The chemical problem at this site is that two different surfaces sit side by side. The target exposes a strand, running from Ser26 to Met34, whose backbone can hydrogen-bond to a binder strand laid alongside it. Next to it is a greasy patch built from Phe30, Phe32, Leu89, Trp93, Pro115 and Ile118. Around the rim are charges of both signs: Glu25, Asp29 and Glu55 are acidic, Lys83 is basic. A binder has to bury grease in the middle without leaving the charged rim unanswered.

The target is an ABC transporter from Bifidobacterium, and the sequence here may be only one domain of it. ABC transporters use ATP to move substances across membranes.

Target sequence: MISKIALISERSMRDLVYADDGSGESNIDFLFNMQTPEGRPWPHELTVHVEIRPEKAPNDSEPVFSADVCYAVAFSGEKVSDKLTPEMLADLWPYVRPELVVQLRRYDLSSAILPLSIGFEAGGHR

The binder is a nanobody, numbered sequentially along the chain shown rather than by an antibody scheme.

Starting binder: QVQLQESGGGLVQPGGSLRLSCAASGRIPSGSSISWFRQAPGKEREFVAVAMLGSRTHFYADSVQGRFTVSRDDAKNTVYLQMNSLKPEDTAVYYCAISRGGLLPSDYDYWGQGTQVTVSS

The two are predicted to dock like this:
């Protein structure tokens, strides 16, 4: 469970190299990286990298939108992990989504492509 | 009922690449997500990546550090995991699984049988 979270840096870009044909479909890729840096006041720093591409664009093409947002994070309880879990994704998303909405709006991009929730539980695994 | 079948595993040298496939048979519930997990011997199963089918949104675990990409072919009802720059730490049985209703399970999880990936010199 997240006990504290604060945004510590952000960076974003809109790239106009692709003509928008108005079809509206896009793919969104998120990479979450959790670190436990030494000498920092909070136990974890989370970097969220996001890339948006038109559905028809190749996966290796340059994204039309990219952002990096970095948070300082502390968790309550005994969950101390340097590996991202589905439960951590679900817990983090309510904090990440509003920031991405703001960043998309700055570039006059629709936030409708962002999922409202990503509630995720890994049940029993075999 | 959905059945999942992984394929594409094998033995590969460090730095190499593999593409895993997760083929679904049967009807996939609306709003489903298809996830990749892996399990190394003696370790707990670990999340790798997820494709949220309804929103075309993909999430990746930090352990794969941008080396893996999820993609999909709707005509073949198949999700792929492209694994590049493979390391010995990536050695595991890779499973795909489907969850209903976003990422919160409200029904049974459906799991494939797994495919072995071995990264060894």
């Amino acid at each position: 469970m997240i006990s504290k979270i604060a945004l510590i840096s952000e960076r974003s870009m809109r790239d106009l190299v692709y003509a928008d044909d108005g079809s509206g479909e896009s793919n969104i890729d998120f990479l979450f990286n959790m670190q436990t840096p030494e000498g920092r006041p909070w136990p974890h720093e989370l970097t969220v990298h996001v890339e948006i591409r038109p559905e028809k664009a190749p996966n290796d093409s340059e994204p039309v939108f990219s952002a990096d947002v970095c948070y300082a994070v502390a968790f309550s309880g005994e969950k101390v992990s340097d590996k991202l879990t589905p439960e951590m994704l679900a817990d983090l998303w309510p904090y990440v989504r509003p920031e991405l909405v703001v960043q998309l709006r700055r570039y006059d991009l629709s936030s409708a492509i962002l999922p409202l929730s990503i509630g995720f539980e890994a049940g029993g695994h075999r | 009922q959905v059945q999942l079948q992984e394929s594409g595993g094998g033995l590969v040298q460090p730095g190499g690449s593999l593409r895993l496939s997760c083929a679904a048979s049967g009807r996939i519930p609306s709003g489903s997500s298809i996830s990749w997990f892996r399990q190394a011997p003696g370790k707990e199963r670990e999340f790798v990546a997820v494709a949220m089918l309804g929103s075309r949104t993909h999430f990746y675990a930090d352990s794969v550090q941008g080396r893996f990409t999820v993609s999909r072919d709707d005509a073949k009802n198949t999700v792929y995991l492209q694994m590049n720059s493979l390391k010995p730490e990536d050695t595991a049985v890779y499973y795909c699984a489907i969850s209903r209703g976003g990422l919160l399970p409200s029904d049974y999880d459906y799991w494939g049988q797994g495919t072995q990936v071995t990264v060894s010199s």

All structures and binding effects described here are computed predictions; none has been measured. Each trial is compared with the parent sequence, meaning the best design up to that point.

Trial 1 makes two changes, G31T in CDR1 and G101R in CDR3. Neither glycine has a steady contact with the target in the starting model. Together the changes are expected to help, so both are carried into the parent sequence. Arg101 now packs against the target's Ala122, while Thr31 still touches nothing steadily. The binder's framework residue Phe47 also gains a contact with the target's Leu84. A long side chain can reach where glycine has none, which may be part of the gain, but the pair can't be separated here.

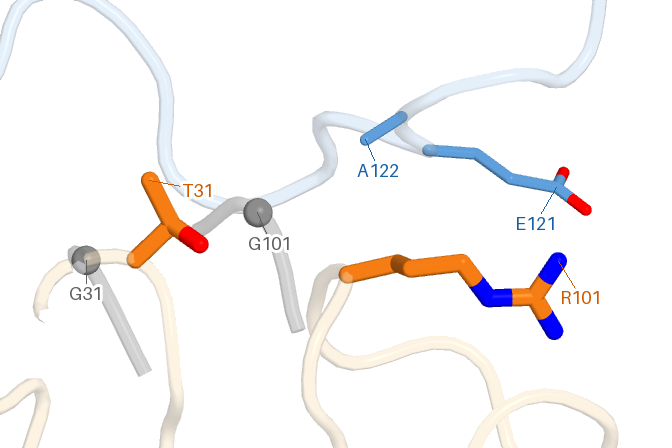
G31T and G101R, with the old side chains in gray, the new ones in orange and the target's Glu121 and Ala122 in blue. Here and below, any dashes link polar atoms that lie close in one sampled model; the text follows the consensus of the predictions, so the two can differ.

Trial 2 pairs T57S in CDR2 with L104G in CDR3. Thr57 packs on the target's Phe30 and Pro115; Leu104 has no steady target contact. The modelled interaction gets stronger, and both changes join the parent sequence. Ser57 keeps the same two contacts and Gly104 makes none. Nearby, the binder's Phe59 picks up Pro115, while Arg56 stops packing on Glu55. These small shifts don't really explain the improvement.

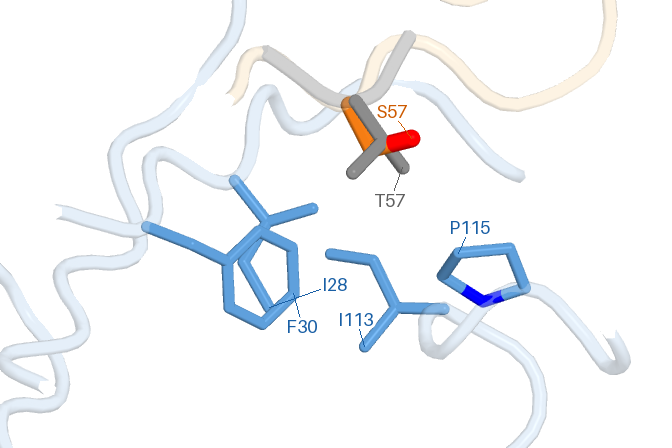
T57S, with the target's Ile28, Phe30, Ile113 and Pro115.

Trial 3 combines F59W in CDR2 with G102L in CDR3. Phe59 sits in the middle of the greasy patch, against the target's Phe30, Phe32, Leu89, Trp93, Pro115 and Ile118. Gly102 only grazes Phe120. The pair is expected to hurt badly, and the parent sequence stays as it is. The model can't settle on a trustworthy placement for this variant, so there are no new contacts to read. Both new side chains are bigger than the old ones, so crowding is a possible cause, though nothing shows which change matters more.

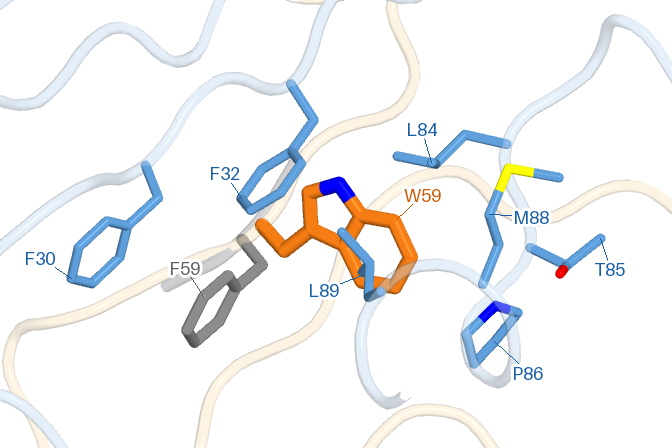
F59W laid onto the earlier design's pose, with the target's Phe30, Phe32, Leu84, Thr85, Pro86, Met88 and Leu89.

Trial 4 is a single change at the same central position, F59I, starting from the same six Phe59 contacts. The modelled interaction gets much weaker, and the change is dropped. Ile59 still touches Phe30, Phe32, Leu89 and Ile118 but loses Trp93 and Pro115. Elsewhere in the binder, Phe47 lets go of Leu84 and Tyr60 loses its hydrogen bond to Asp29. Isoleucine is greasy too, but it is smaller and not aromatic, so it probably fills the patch less well.

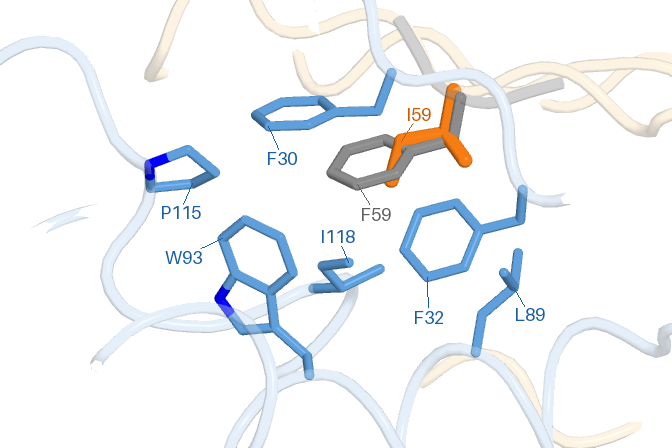
F59I, with the target's Phe30, Phe32, Leu89, Trp93, Pro115 and Ile118.

Trial 5 changes two CDR2 neighbors, S57V and H58R. Ser57 packs on the target's Phe30 and Pro115. His58 packs on Asn27, hydrogen-bonds to Asp29, and pairs through its backbone with Ile28 and Phe30. This combination is expected to hurt, plainly though not drastically, and is not kept. On paper the contacts look good: Val57 adds Ile28, Arg58 forms a salt bridge with Asp29 and keeps its backbone pairing, and Arg56 gains a salt bridge with Glu25. Against that, Phe59 loses Pro115 and Tyr60 loses a backbone hydrogen bond with Phe32. The contact list alone doesn't account for the result.

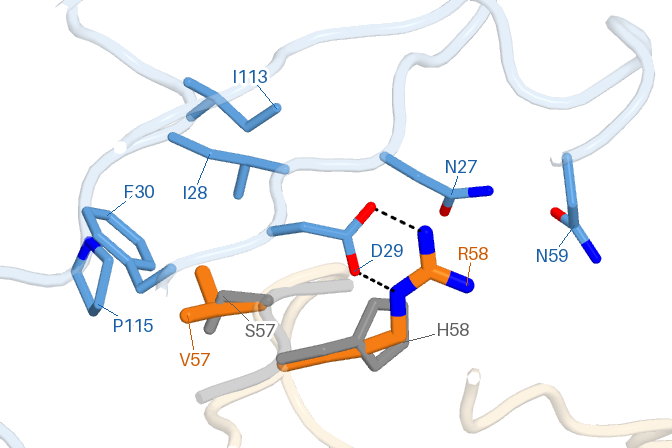
S57V and H58R, with the target's Asn27, Ile28, Asp29, Phe30, Asn59, Ile113 and Pro115.

Trial 6 returns to the greasy center with F59V, replacing the phenylalanine that touches Phe30, Phe32, Leu89, Trp93, Pro115 and Ile118. It is expected to hurt a great deal, and the parent sequence is unchanged. No dependable pose comes out, so the new contacts can't be described. Valine is much smaller than phenylalanine, and the likely trouble is that it leaves the patch underfilled.

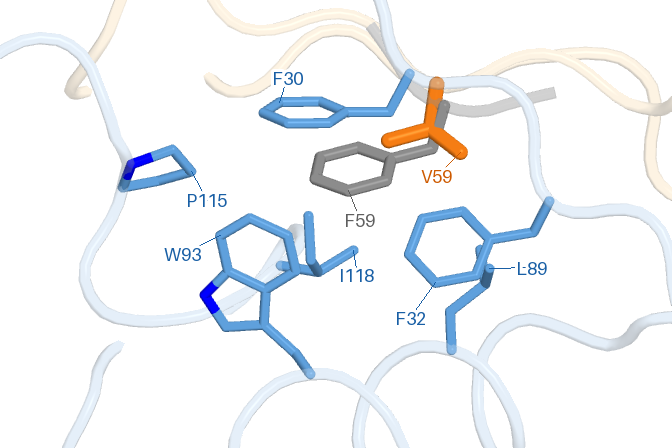
F59V, with the target's Phe30, Phe32, Leu89, Trp93, Pro115 and Ile118.

Trial 7 is Y108R in CDR3. Tyr108 packs on the target's Pro86. The predicted binding drops sharply, so the tyrosine stays. Arg108 finds no steady contact, and the losses spread to other binder residues: Phe47 and Ala61 both come off Leu84, and Phe59 comes off Leu89. A charged side chain is probably a poor substitute for an aromatic ring beside a proline.

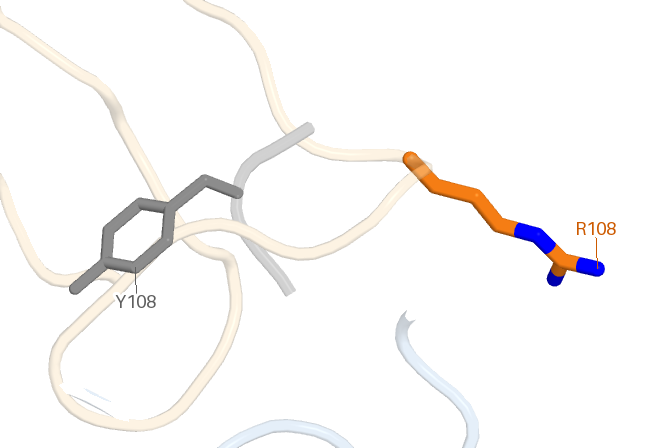
Y108R, with the old binder laid onto the new pose; no target residue is close enough to be drawn.

Trial 8 tests G102N alone. Gly102, in CDR3, does no more than brush the target's Phe120. The change is expected to hurt severely and is not carried forward. Again there is no reliable pose, and so slight an original contact can't explain so large a loss. One guess is that this spot has little room for any side chain.

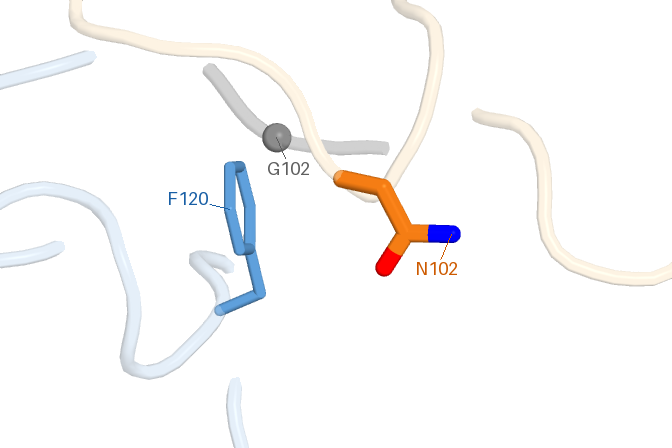
G102N laid onto the earlier design's pose, with the target's Phe120.

Trial 9 makes R56S and S57I together in CDR2. Arg56 forms a salt bridge with the target's Glu55, hydrogen-bonds to the backbone of Gly24, packs on Asn27, and pairs through its backbone with Ile28. Ser57 packs on Phe30 and Pro115. The modelled interaction becomes far weaker, and neither change is kept. Ser56 retains only the backbone pairing, while Ile57 adds Ile28 to its contacts. The whole pose shifts, with Phe59 losing Trp93 and Pro115, and Tyr60 its hydrogen bond to Asp29. Serine has no charge to offer Glu55, which may contribute, but the two changes are not separated.

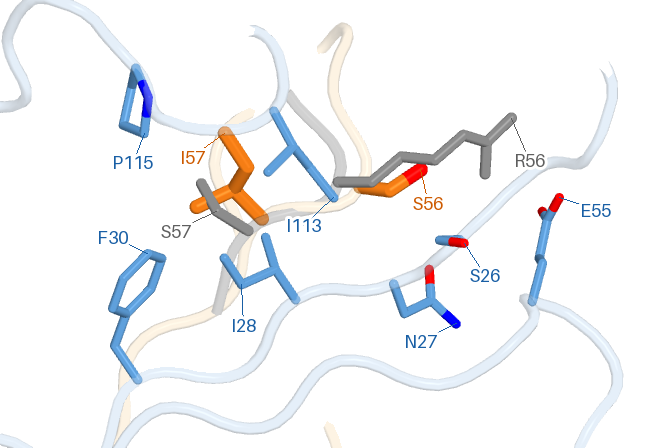
R56S and S57I, with the target's Ser26, Asn27, Ile28, Phe30, Glu55, Ile113 and Pro115.

Trial 10 is L103I in CDR3. Leu103 packs on the target's Pro86 and Ile118. This one is expected to help, and Ile103 enters the parent sequence. It keeps both contacts, adds Leu89, and gains a backbone hydrogen bond with Ile118. Around it, Thr31 and Met52 now reach Phe120 and Arg56 packs on Glu55 again, while Phe59 gives up Pro115. The side chain is just as greasy as before, so its different shape probably suits this pocket better.

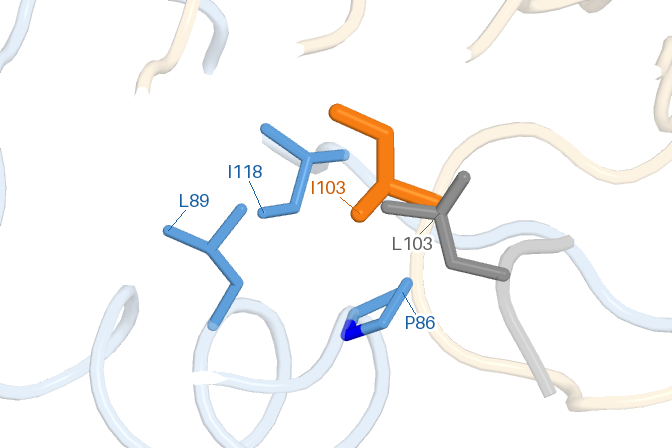
L103I, with the target's Pro86, Leu89 and Ile118.

Trial 11 changes R56Y and F59L. In the current parent, Arg56 forms salt bridges with the target's Glu25 and Glu55, packs on both as well as on Ser26 and Asn27, and pairs through its backbone with Ile28. Phe59 covers Phe30, Phe32, Leu89, Trp93 and Ile118. The pair is expected to hurt greatly and is discarded. The binder lands in a different pose, with Tyr56 on Leu31, Phe32 and His49, and Leu59 on Leu84, Leu89 and Phe120. Losing a positive charge and an aromatic ring at once may well undo the original arrangement, but the blame can't be divided.

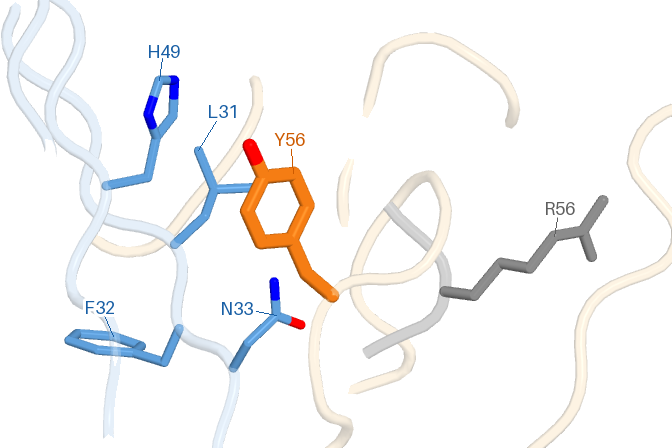
R56Y, with the old binder laid onto the new pose and the target's Leu31, Phe32, Asn33 and His49.

Trial 12 joins R56G to H58R. Arg56 has the two glutamate salt bridges just described; His58 packs on the target's Asn27, hydrogen-bonds to Asp29, and pairs through its backbone with Ile28 and Phe30. The predicted binding falls steeply, and the parent sequence stands. Gly56 merely skims Asn27 and Ile28. Arg58 gains a salt bridge with Asp29 and keeps its other contacts. Thr31 loses Phe120, Tyr60 loses Leu31 and Arg101 loses Ala122, against one new contact from Pro105 to Glu87. Glycine can't answer the two glutamates, which is a plausible part of the cost.

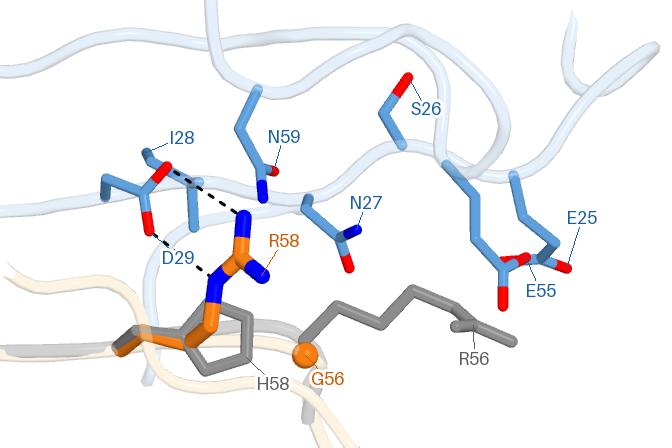
R56G and H58R, with the target's Glu25, Ser26, Asn27, Ile28, Asp29, Glu55 and Asn59.

Trial 13 puts H58R together with M52L. Met52, in CDR2, packs on the target's Pro115, Ile118 and Phe120, and His58 has the contacts given in the previous trial. The modelled interaction is much weaker, so both changes are left out. Leu52 holds on to Pro115 only, and Arg58 again forms its salt bridge with Asp29. Asp62 trades a hydrogen bond to the backbone of Met34 for one to Asn33, while Tyr60 loses Leu31 and Arg101 loses Ala122. Leucine's shorter reach might matter, but this trial can't isolate it.

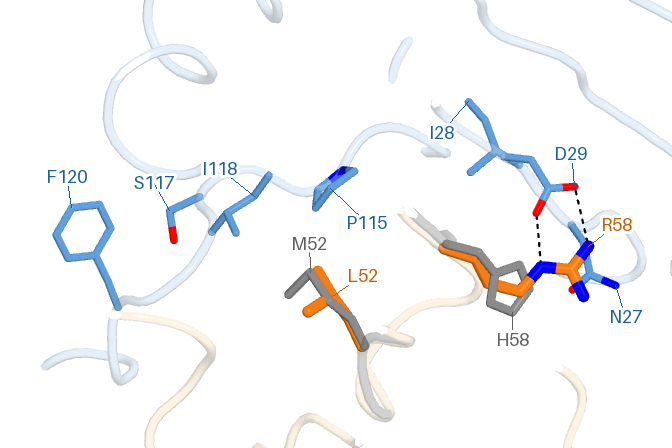
M52L and H58R, with the target's Asn27, Ile28, Asp29, Pro115, Ser117, Ile118 and Phe120.

Trial 14 makes H58R by itself, from the same histidine contacts with Asn27, Ile28, Asp29 and Phe30. Even alone it is expected to hurt a lot, and His58 remains. Arg58 swaps the hydrogen bond to Asp29 for a salt bridge and keeps everything else. Arg56 stops packing on Glu55, and Asp62 loses its hydrogen bond to the backbone of Met34. Those losses look too modest to explain the size of the drop; the lesson is that a new salt bridge doesn't guarantee a better prediction.

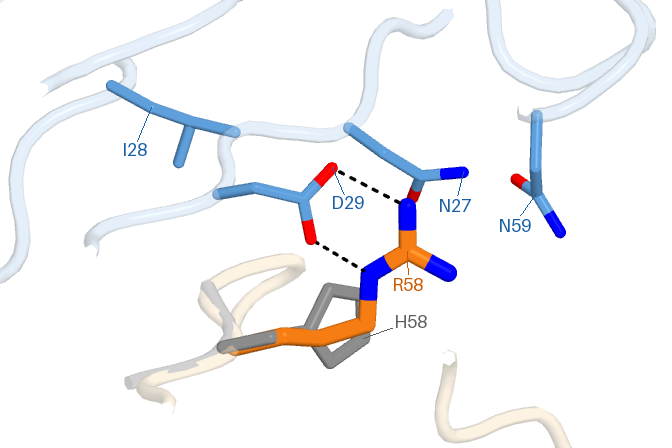
H58R, with the target's Asn27, Ile28, Asp29 and Asn59.

Trial 15 flattens two CDR2 neighbors, S55G and R56G. Ser55 has only a marginal contact with the target's Pro115, whereas Arg56 holds Glu25 and Glu55. The result is a large predicted loss, and neither glycine is kept. Gly55 brushes Ser26 and Ile113, and Gly56 keeps only the backbone hydrogen bond with Ile28. Met52 also loses Phe120, and Arg101 loses Ala122. The missing positive charge is a reasonable suspect, though Gly55 may share the blame.

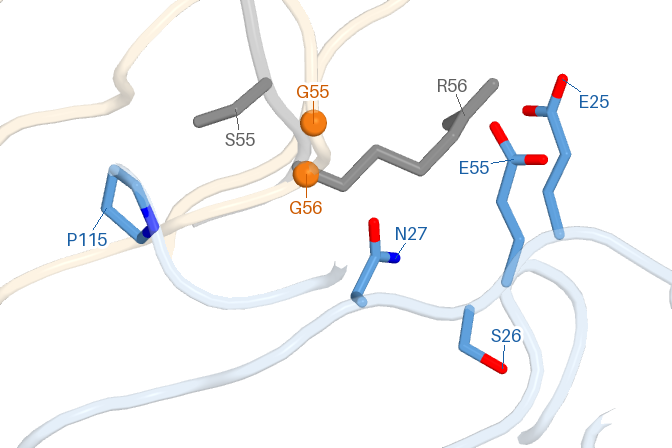
S55G and R56G, with the target's Glu25, Ser26, Asn27, Glu55 and Pro115.

Trial 16 is R101M in CDR3. Arg101 packs on the target's Glu121 and Ala122 and pairs through its backbone with Phe120. The change is expected to hurt severely, so Arg101 stays. The model offers no trustworthy pose for Met101. Methionine is long as well, but it lacks the positive charge that suits a neighbor like Glu121, and that may be the difference.

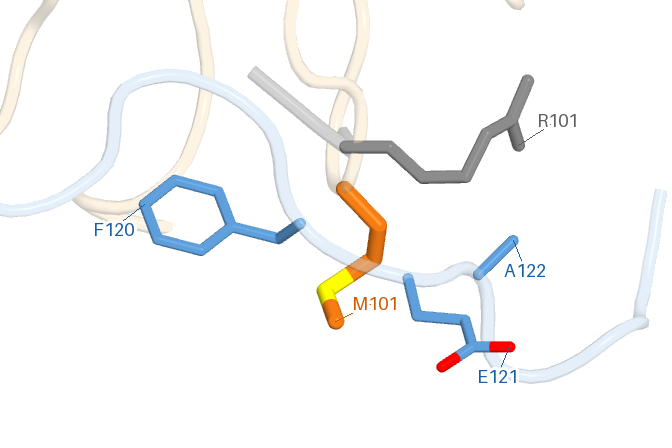
R101M laid onto the earlier design's pose, with the target's Phe120, Glu121 and Ala122.

Trial 17 combines R56G with R100F. Arg56 again starts with its salt bridges to the target's Glu25 and Glu55; Arg100, in CDR3, has no steady target contact. The modelled interaction gets far weaker, and the parent sequence is unchanged. Gly56 barely meets Asn27 and Ile28, Phe100 touches nothing steadily, and the pose shifts. Loss of the charge pairing fits this outcome, but the contribution of Phe100 is unknown.

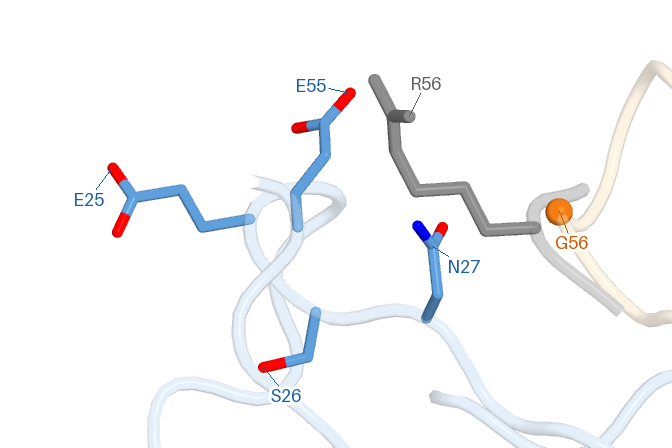
R56G, with the target's Glu25, Ser26, Asn27 and Glu55.

The best design overall is therefore the one from trial 10, which carries G31T, T57S, G101R, L103I and L104G. Its predicted binding is far better than the starting binder's, and its modelled interface is confident.

Final binder: QVQLQESGGGLVQPGGSLRLSCAASGRIPSTSSISWFRQAPGKEREFVAVAMLGSRSHFYADSVQGRFTVSRDDAKNTVYLQMNSLKPEDTAVYYCAISRRGIGPSDYDYWGQGTQVTVSS

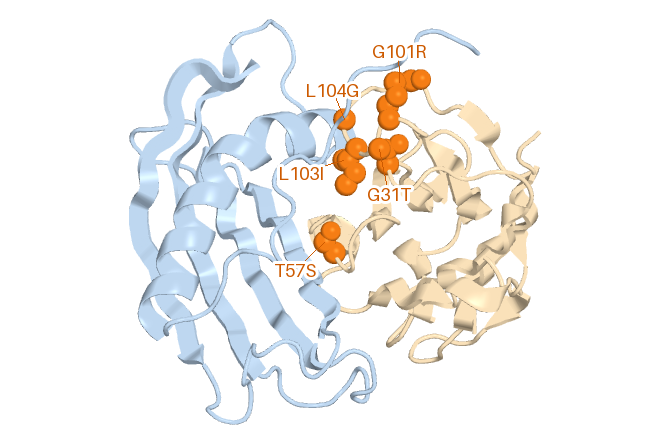
The whole final complex, with the target in pale blue, the binder in pale orange, and the side chains that differ from the start as orange spheres.

What does this target want from a binder? The predictions favor a large aromatic at the center of the greasy patch, and specifically Phe59. Isoleucine and valine each do much worse alone, and tryptophan and leucine fail in company with other changes. Around it, they favor Ile103 against Pro86, Leu89 and Ile118, and an aromatic Tyr108 rather than a charged arginine.

On the acidic rim, they favor arginine at 56, facing Glu25 and Glu55. Serine, tyrosine and glycine all go with large predicted losses there, but always alongside a second change, so the case is strong rather than closed. Arg101 is also favored over methionine, near Glu121 and Ala122.

Along the strand, His58 is best left alone, since arginine is expected to hurt there despite its salt bridge with Asp29. Ser57 sits in the best design, while valine and isoleucine at that position have appeared only in losing pairs. Met52 looks useful, but leucine was never tested there on its own. Gly102 is best kept as glycine: asparagine alone is predicted to be costly, and leucine fails as part of a pair. In short, the predictions favor filling the greasy center with the right shape, answering the glutamates with arginine, and not judging a change by its count of new contacts.